The target, a ribosomal L7Ae/L30e/S12e/Gadd45 family protein from Proteinivorax: MISLLGFARKAGKLSLGSTAVEKSIKAKKAKLIIITEDASNNTKDNFYKKANSMHIPIIEKFNQKQLGNALGKSNTTVVSIVDKGFAKAILKKWEGGKYSVE

The starting binder, a nanobody numbered sequentially along its chain: QVQLQESGGGLVQAGGSLRLSCAASGSIYSIGIMDWDRQAPGKQRELVATIDSNGSADYADSVKGRFTISRDNAKNTVYLQMNSLKPEDTAVYYCNAIITERRRDVGIYWGQGTQVTVSS

The two are predicted to dock like this:
Amino acid sequence: MISLLGFARKAGKLSLGSTAVEKSIKAKKAKLIIITEDASNNTKDNFYKKANSMHIPIIEKFNQKQLGNALGKSNTTVVSIVDKGFAKAILKKWEGGKYSVE
Amino acid sequence: QVQLQESGGGLVQAGGSLRLSCAASGSIYSIGIMDWDRQAPGKQRELVATIDSNGSADYADSVKGRFTISRDNAKNTVYLQMNSLKPEDTAVYYCNAIITERRRDVGIYWGQGTQVTVSS
């Protein structure tokens, strides 16, 4: 999953950090939001509220160090994927997705 | 208990049209991206069309100009209008969606598929 984030950044399909992610939500560009497990509760509550109001899936994964190392920007707690293809590919890697078994 | 149910498939003559529907039901908090994929016998599943929660759509090159994806967010339903159908469009068509349950449970869900057969 982390390597797909690196590819998405190289393709110009990520917004990194709270301000950029909020802008991507308002511009209707964000397709998936990833927030780190070690983000503050206030940061998590803020982004869950914004993502849910705009029907954007949001997941918790990684810590700030993992994201910062992978993306070349230290202390990154939140990113958005602004491309449908990358968003789907990343979610498929995240827990294998959830499938209807019925 | 999220379920996706496709409908609208069937047998149609080349040049004809079909409209597929896929309704999501169950414990749905919100739906993000919804897709139509297809799989012909002996071939890999391929993306046909995709639409986000804002209505922005993209298509496979093989169907551009002939197929239209749309969604009704109030009904949790995605549609595929298929015009100018060709025998090469024969496949099982599957809908899938990124769905959030209980505000935090995100997953990708698939329907069981609907058969589309285009005769020459």

The site spans helices, strands and loops. The target's K31, K84 and K88 face the nanobody's CDR1 and CDR2, while CDR3 lies across a nonpolar patch formed by the target's P57, I59 and L91 and reaches its Y48 and E60. All structures and outcomes here are computed, and none is measured in the laboratory. Each variant is built on, and compared with, the best design so far, called the template.

Variant 1 carries Y29F, N54D and R104Y. In the template, Y29 rests on the target's N52, N54 hydrogen-bonds to the backbone of target K28, and R104 lies against target Y48 while forming a salt bridge with target E60. The calculation strongly disfavors the variant and finds no reliable binding pose. N54D removes a hydrogen-bond donor and R104Y a charge, either of which could matter.

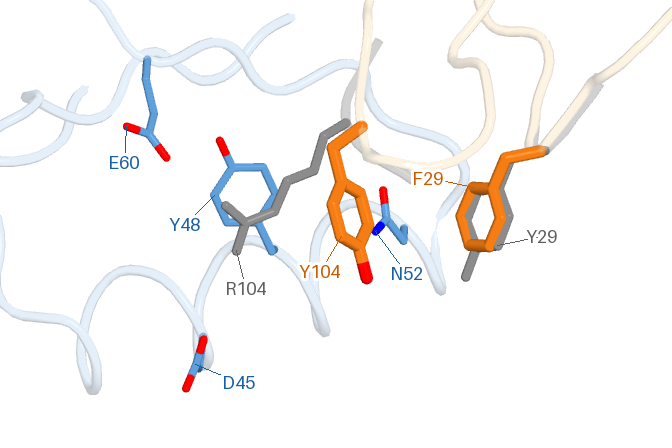
Binder edits R104Y and Y29F near target D45, Y48, N52 and E60, with old side chains gray, new ones orange and target residues blue. Here and below, any dashes link polar atoms that lie close in one sampled model; the text goes by what most predictions agree on, which may be fewer bonds.

Variant 2 combines S30K, I33G and D52Y. The binder's S30 touches target H55, I33 lies against target K84 and K88, and D52 contacts target K84 and pairs with target K31. This set is also heavily disfavored, and its placement is uncertain. Losing an acid and adding a lysine probably suits a lysine-rich surface poorly, and glycine gives up the packing at position 33.

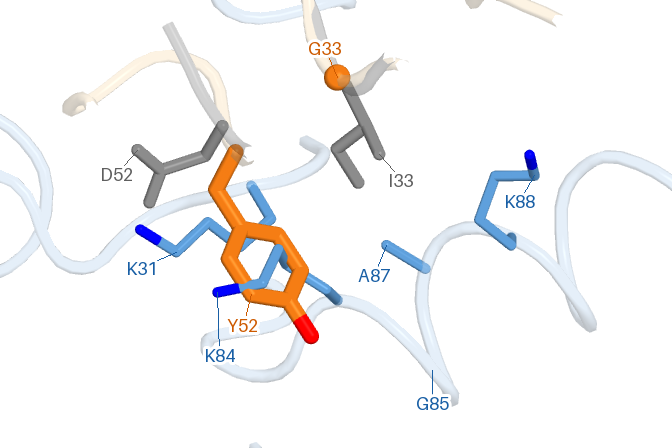
D52Y and I33G, laid onto the template's pose, with target K31, K84, A87 and K88.

Variant 3 makes D52S, S56R and I108L. Besides the acid at 52, it alters S56, whose backbone hydrogen-bonds to target K84, and I108, which sits on target L91 and K92 and makes a backbone hydrogen bond with target K98. It is disfavored by a wide margin, with no dependable pose. A likely cause is electrostatic, since CDR2 loses a negative charge and gains a positive one beside the target's lysines.

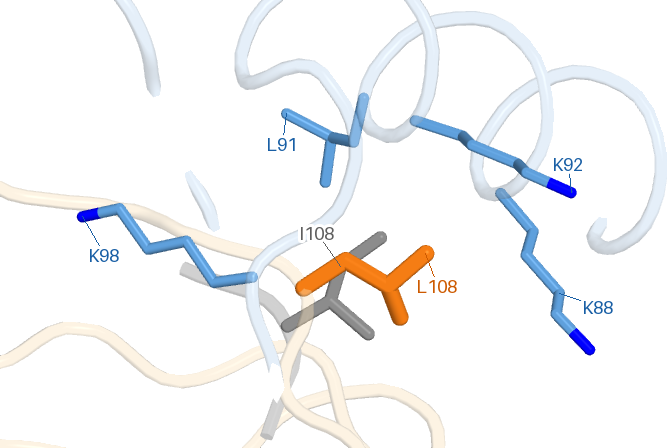
I108L beside target K88, L91, K92 and K98.

Variant 4 changes CDR3 through V106T and I108N. V106 covers the target's P57, I59 and L91, and I108 continues that contact over L91 and K92. The calculation strongly disfavors the pair and cannot settle on a complex. Both replacements are close to the originals in size, so the probable cost is burying polar groups against nonpolar surface.

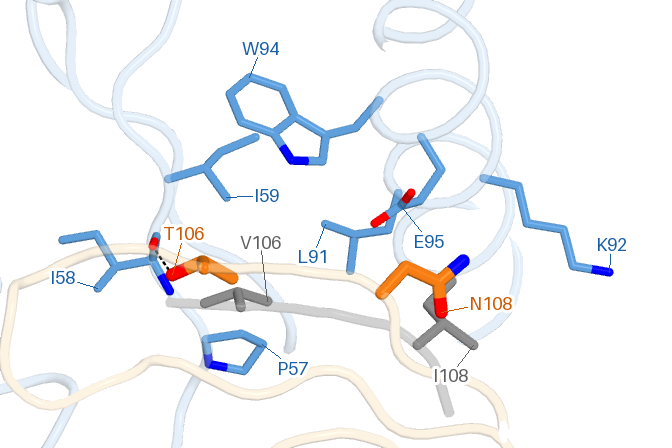
V106T and I108N with target P57, I59, L91 and K92.

Variant 5 introduces D35N, G107T and Y109D. The binder's D35 forms a salt bridge with target K88, while G107 grazes target K98 and Y109 leans on it. The variant is sharply disfavored and has no trustworthy pose. Asparagine keeps the shape of aspartate without its charge, which may weaken the hold on K88, though the CDR3 edits could contribute as much.

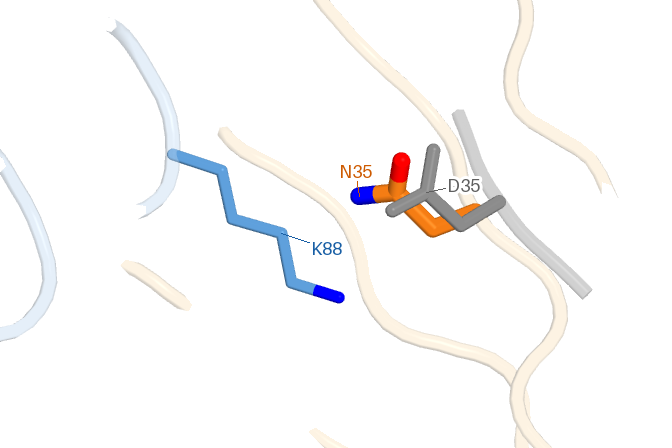
D35N next to target K88.

Variant 6 contains D35E, T50Y and S56R. D35 is the partner of target K88, and both T50 and S56 contact target K84. Again the calculation strongly disfavors the change, leaving the pose undetermined. Glutamate preserves the charge at 35 but lengthens its reach, while tyrosine and arginine may crowd K84, and arginine may also repel it.

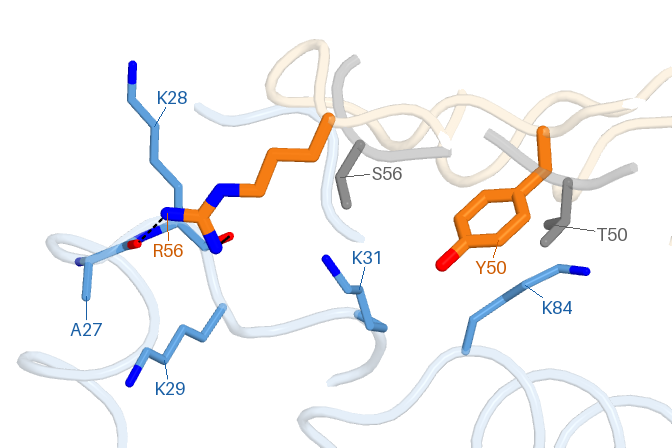
S56R and T50Y near target K28, K31 and K84.

Variant 7 brings together I31L, D52G and I108V. The binder's I31 only brushes target H55, D52 pairs with target K31, and I108 rests on target L91 and K92. The result is heavily disfavored, without a credible pose. Deleting the carboxylate at 52 is the most drastic edit and a natural suspect, although valine also offers less surface at 108.

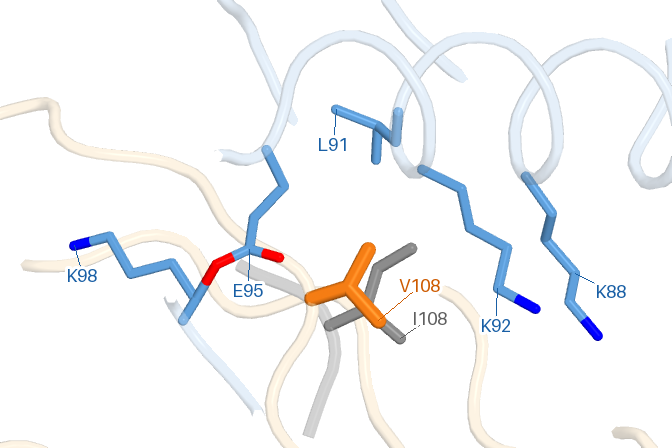
I108V with target K88, L91, K92, E95 and K98.

Variant 8 makes I33L and G107A. I33 contacts target K84 and K88, and G107 lies at the edge of target K98. The calculation favors this variant, which becomes the template. L33 retains the contact with K84 but not K88, and A107 grazes target E95. Elsewhere, S56 gains a hydrogen bond to K84 and I108 now meets K88, while N54 loses its bond to the backbone of target K28. The gain may come from this resettling around the lysines and cannot be assigned to either edit.

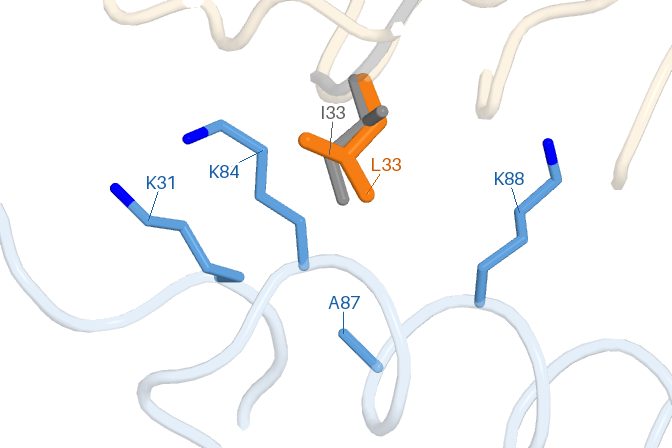
I33L among target K31, K84, A87 and K88.

Variant 9 carries Y29M, D52K and S53R. Y29 rests on target N52, D52 pairs with target K31, and S53 lightly touches target M54 and H55. It is strongly disfavored, and no clear pose emerges. Reversing the charge at 52 presumably turns attraction to K31 into repulsion, which the neighboring arginine would reinforce.

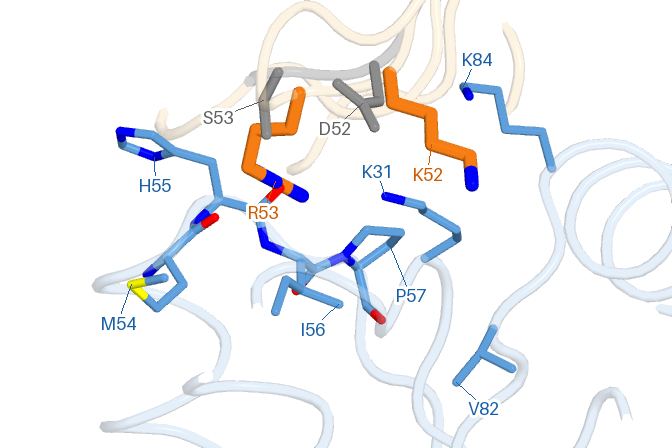
D52K and S53R, laid onto the template's pose, with target K31, M54, H55 and K84.

Variant 10 combines Y29L, R104Q and A107G, which restores the original glycine. Y29 contacts target N52, R104 engages target Y48 and E60, and A107 skims target E95. The variant is favored by the calculation and becomes the template. L29 touches N52 only lightly, and Q104 lies against E60 and hydrogen-bonds to it. The binder's R103 now covers Y48 and forms a salt bridge with target D45, and S53 bonds to the backbone of target M54. Plausibly, the shorter glutamine keeps E60 satisfied while making room for the neighboring arginine.

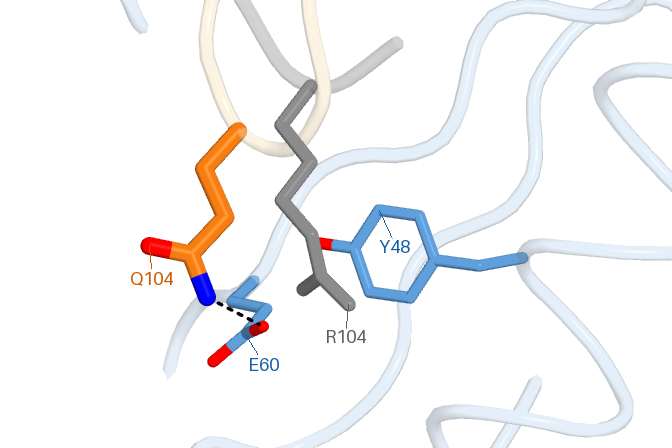
R104Q with target Y48 and E60.

Variant 11 makes G32D, L33D and R103L. The binder's G32 sits close to target H55 and P57, L33 lies on target K84, and R103 engages target D45 and Y48. The calculation disfavors it heavily and yields no reliable complex. Added acid is evidently no guarantee of success near these lysines. The aspartates may be partly buried without good partners, and leucine cannot replace the salt bridge at 103.

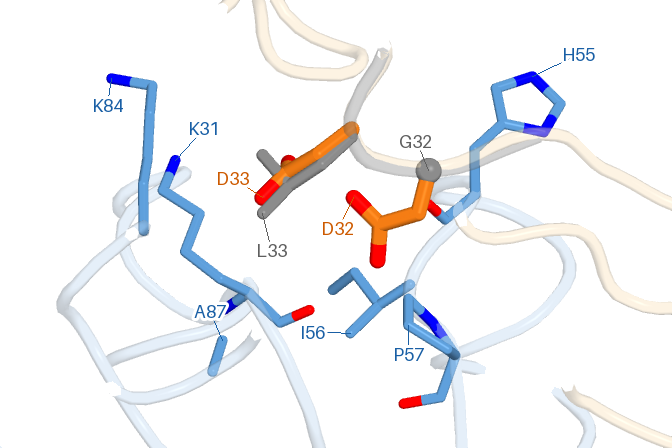
G32D and L33D, laid onto the template's pose, with target K31, H55, P57 and K84.

Variant 12 introduces S53G, S56D and I98V. S53 touches target H55 and bonds to the backbone of target M54, S56 hydrogen-bonds to target K84, and I98 lies on target P57, K88 and L91. This combination is favored and becomes the template. D56 forms salt bridges with target K31 and K84, and also meets K84 through packing and a backbone hydrogen bond. V98 keeps the partners of isoleucine, and G53 only grazes H55. The pose shifts: I108 gains target E95, while S30 leaves H55, D52 leaves K84 and V106 leaves L91. The new acid is the likeliest source of the gain, consistent with the poor showing of both variants with arginine at 56, but it is not tested alone.

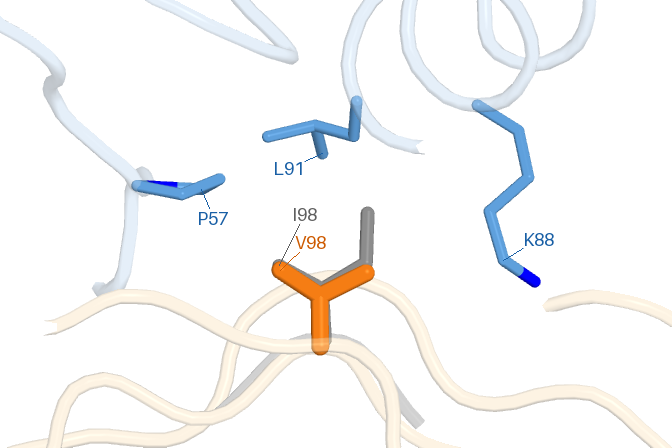
I98V against target P57, K88 and L91.

Variant 13 carries I28V, L33I and G55L. Of the binder residues replaced, only L33 has a steady contact, with target K84. The calculation plainly disfavors the variant. I33 reaches both K84 and K88 of the target, and V28 and L55 make no lasting contact. D56 no longer lies snugly against K84, nor I108 against target E95, but whether these losses explain the result is unclear.

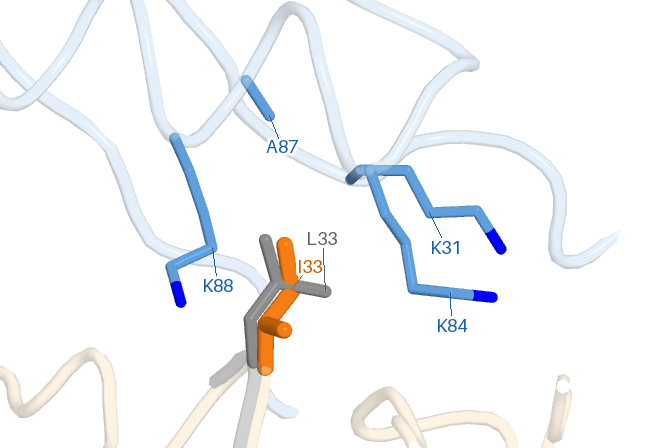
L33I with target K31, K84, A87 and K88.

Variant 14 pairs L33I and G55L with E101T. L33 rests on target K84, and neither G55 nor E101 consistently touches the target. The calculation is essentially indifferent, and the template stays. I33 again adds target K88 while D56 loses its packing against K84, perhaps an even trade. L55 and T101 find no steady partners.

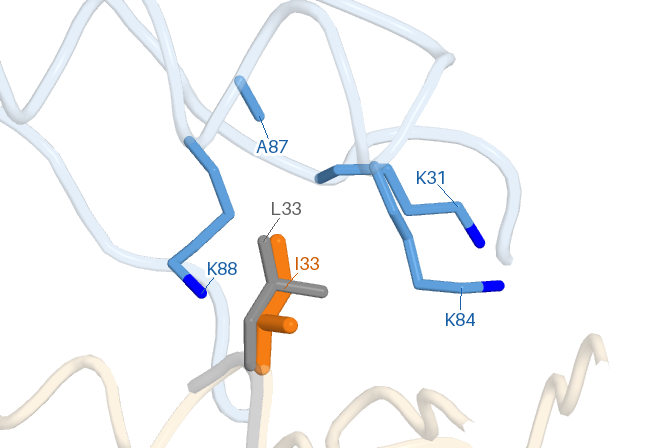
L33I beside target K31, K84, A87 and K88.

Variant 15 makes I51Q, N54V and V98I. The binder's I51 grazes target K84, N54 lies against target K28, and V98 covers target P57, K88 and L91. It is clearly disfavored. Q51 and I98 keep the same partners, V54 adds target M54, and V106 regains L91. However, D56 loses its packing on K84, and I108 loses both its packing and its backbone hydrogen bond with target E95. The larger residue at 98 may nudge CDR3 out of this pose, or glutamine may disturb the usually inward-facing position 51.

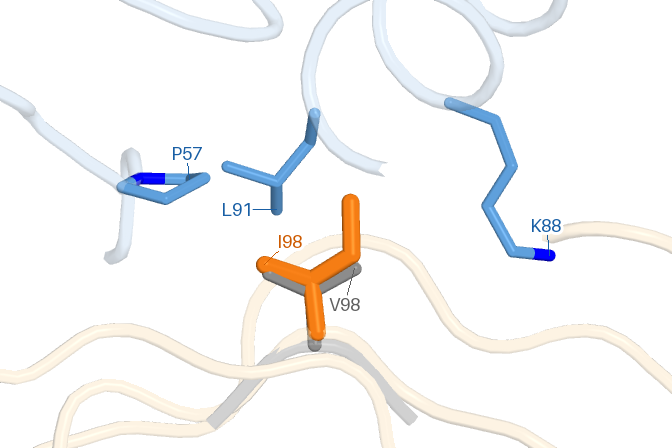
V98I against target P57, K88 and L91.

Variant 16 has only L33I and G55L, replacing a residue that contacts target K84 and one with no steady contact. It is neither favored nor disfavored. I33 spans K84 and K88, L55 stays clear of the target, and the packing of D56 on K84 and of I108 on target E95 is lost. Variant 13 shares these losses and differs only by I28V, so that edit probably accounts for its decline, for reasons the contacts do not reveal. By the same comparison, E101T in variant 14 has little effect.

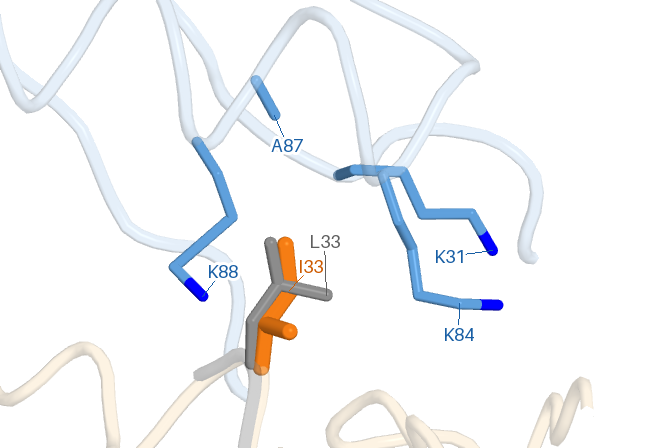
L33I near target K31, K84, A87 and K88.

Variant 17 combines D35Q and D52E, altering the partners of target K88 and K31 respectively. The calculation strongly disfavors it and gives no dependable pose. Glutamine lacks the charge, and both replacements are longer than aspartate. Together with the earlier edits at these positions, this suggests that reach may matter as well as charge.

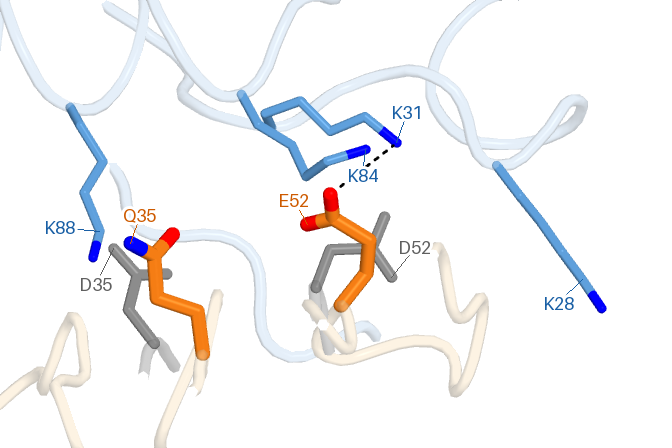
D52E and D35Q with target K28, K31, K84 and K88.

The best design overall is variant 12, which differs from the start by Y29L, I33L, S53G, S56D, I98V and R104Q. It is strongly favored over the starting nanobody, and its interface is predicted with confidence.

Its sequence: QVQLQESGGGLVQAGGSLRLSCAASGSILSIGLMDWDRQAPGKQRELVATIDGNGDADYADSVKGRFTISRDNAKNTVYLQMNSLKPEDTAVYYCNAVITERRQDVGIYWGQGTQVTVSS

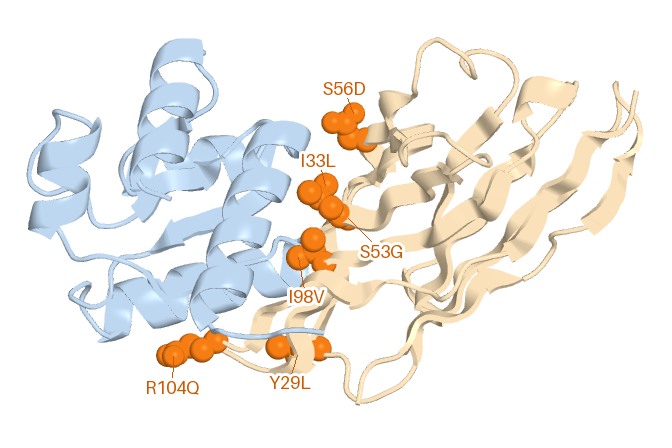
The whole final complex, with the target pale blue, the binder pale orange and side chains that differ from the start as orange spheres.

For this target, the predictions favor short acidic side chains placed precisely against its lysines: binder D35 at K88, D52 at K31, D58 at K84, and D56 between K31 and K84. Every variant that replaces D35 or D52, even with glutamate, is strongly disfavored, although each carries other edits too. Next to these acids, position 33 accepts leucine or isoleucine against target K84.

In CDR3, the predictions favor the aliphatic V98, V106 and I108 over the target's P57, I59 and L91, with the backbone of I108 bonded to target E95. At the polar edge, they favor binder R103 against target D45 and Y48, and Q104 hydrogen-bonded to target E60. Binder positions 55 and 101 appear tolerant, whereas I28 seems worth keeping despite having no steady contact. The changes to avoid, judging from the disfavored combinations, are positive charge or bulky aromatics in CDR2 near the lysines, acids at 32 and 33, polar residues over the nonpolar patch, and replacement of I108.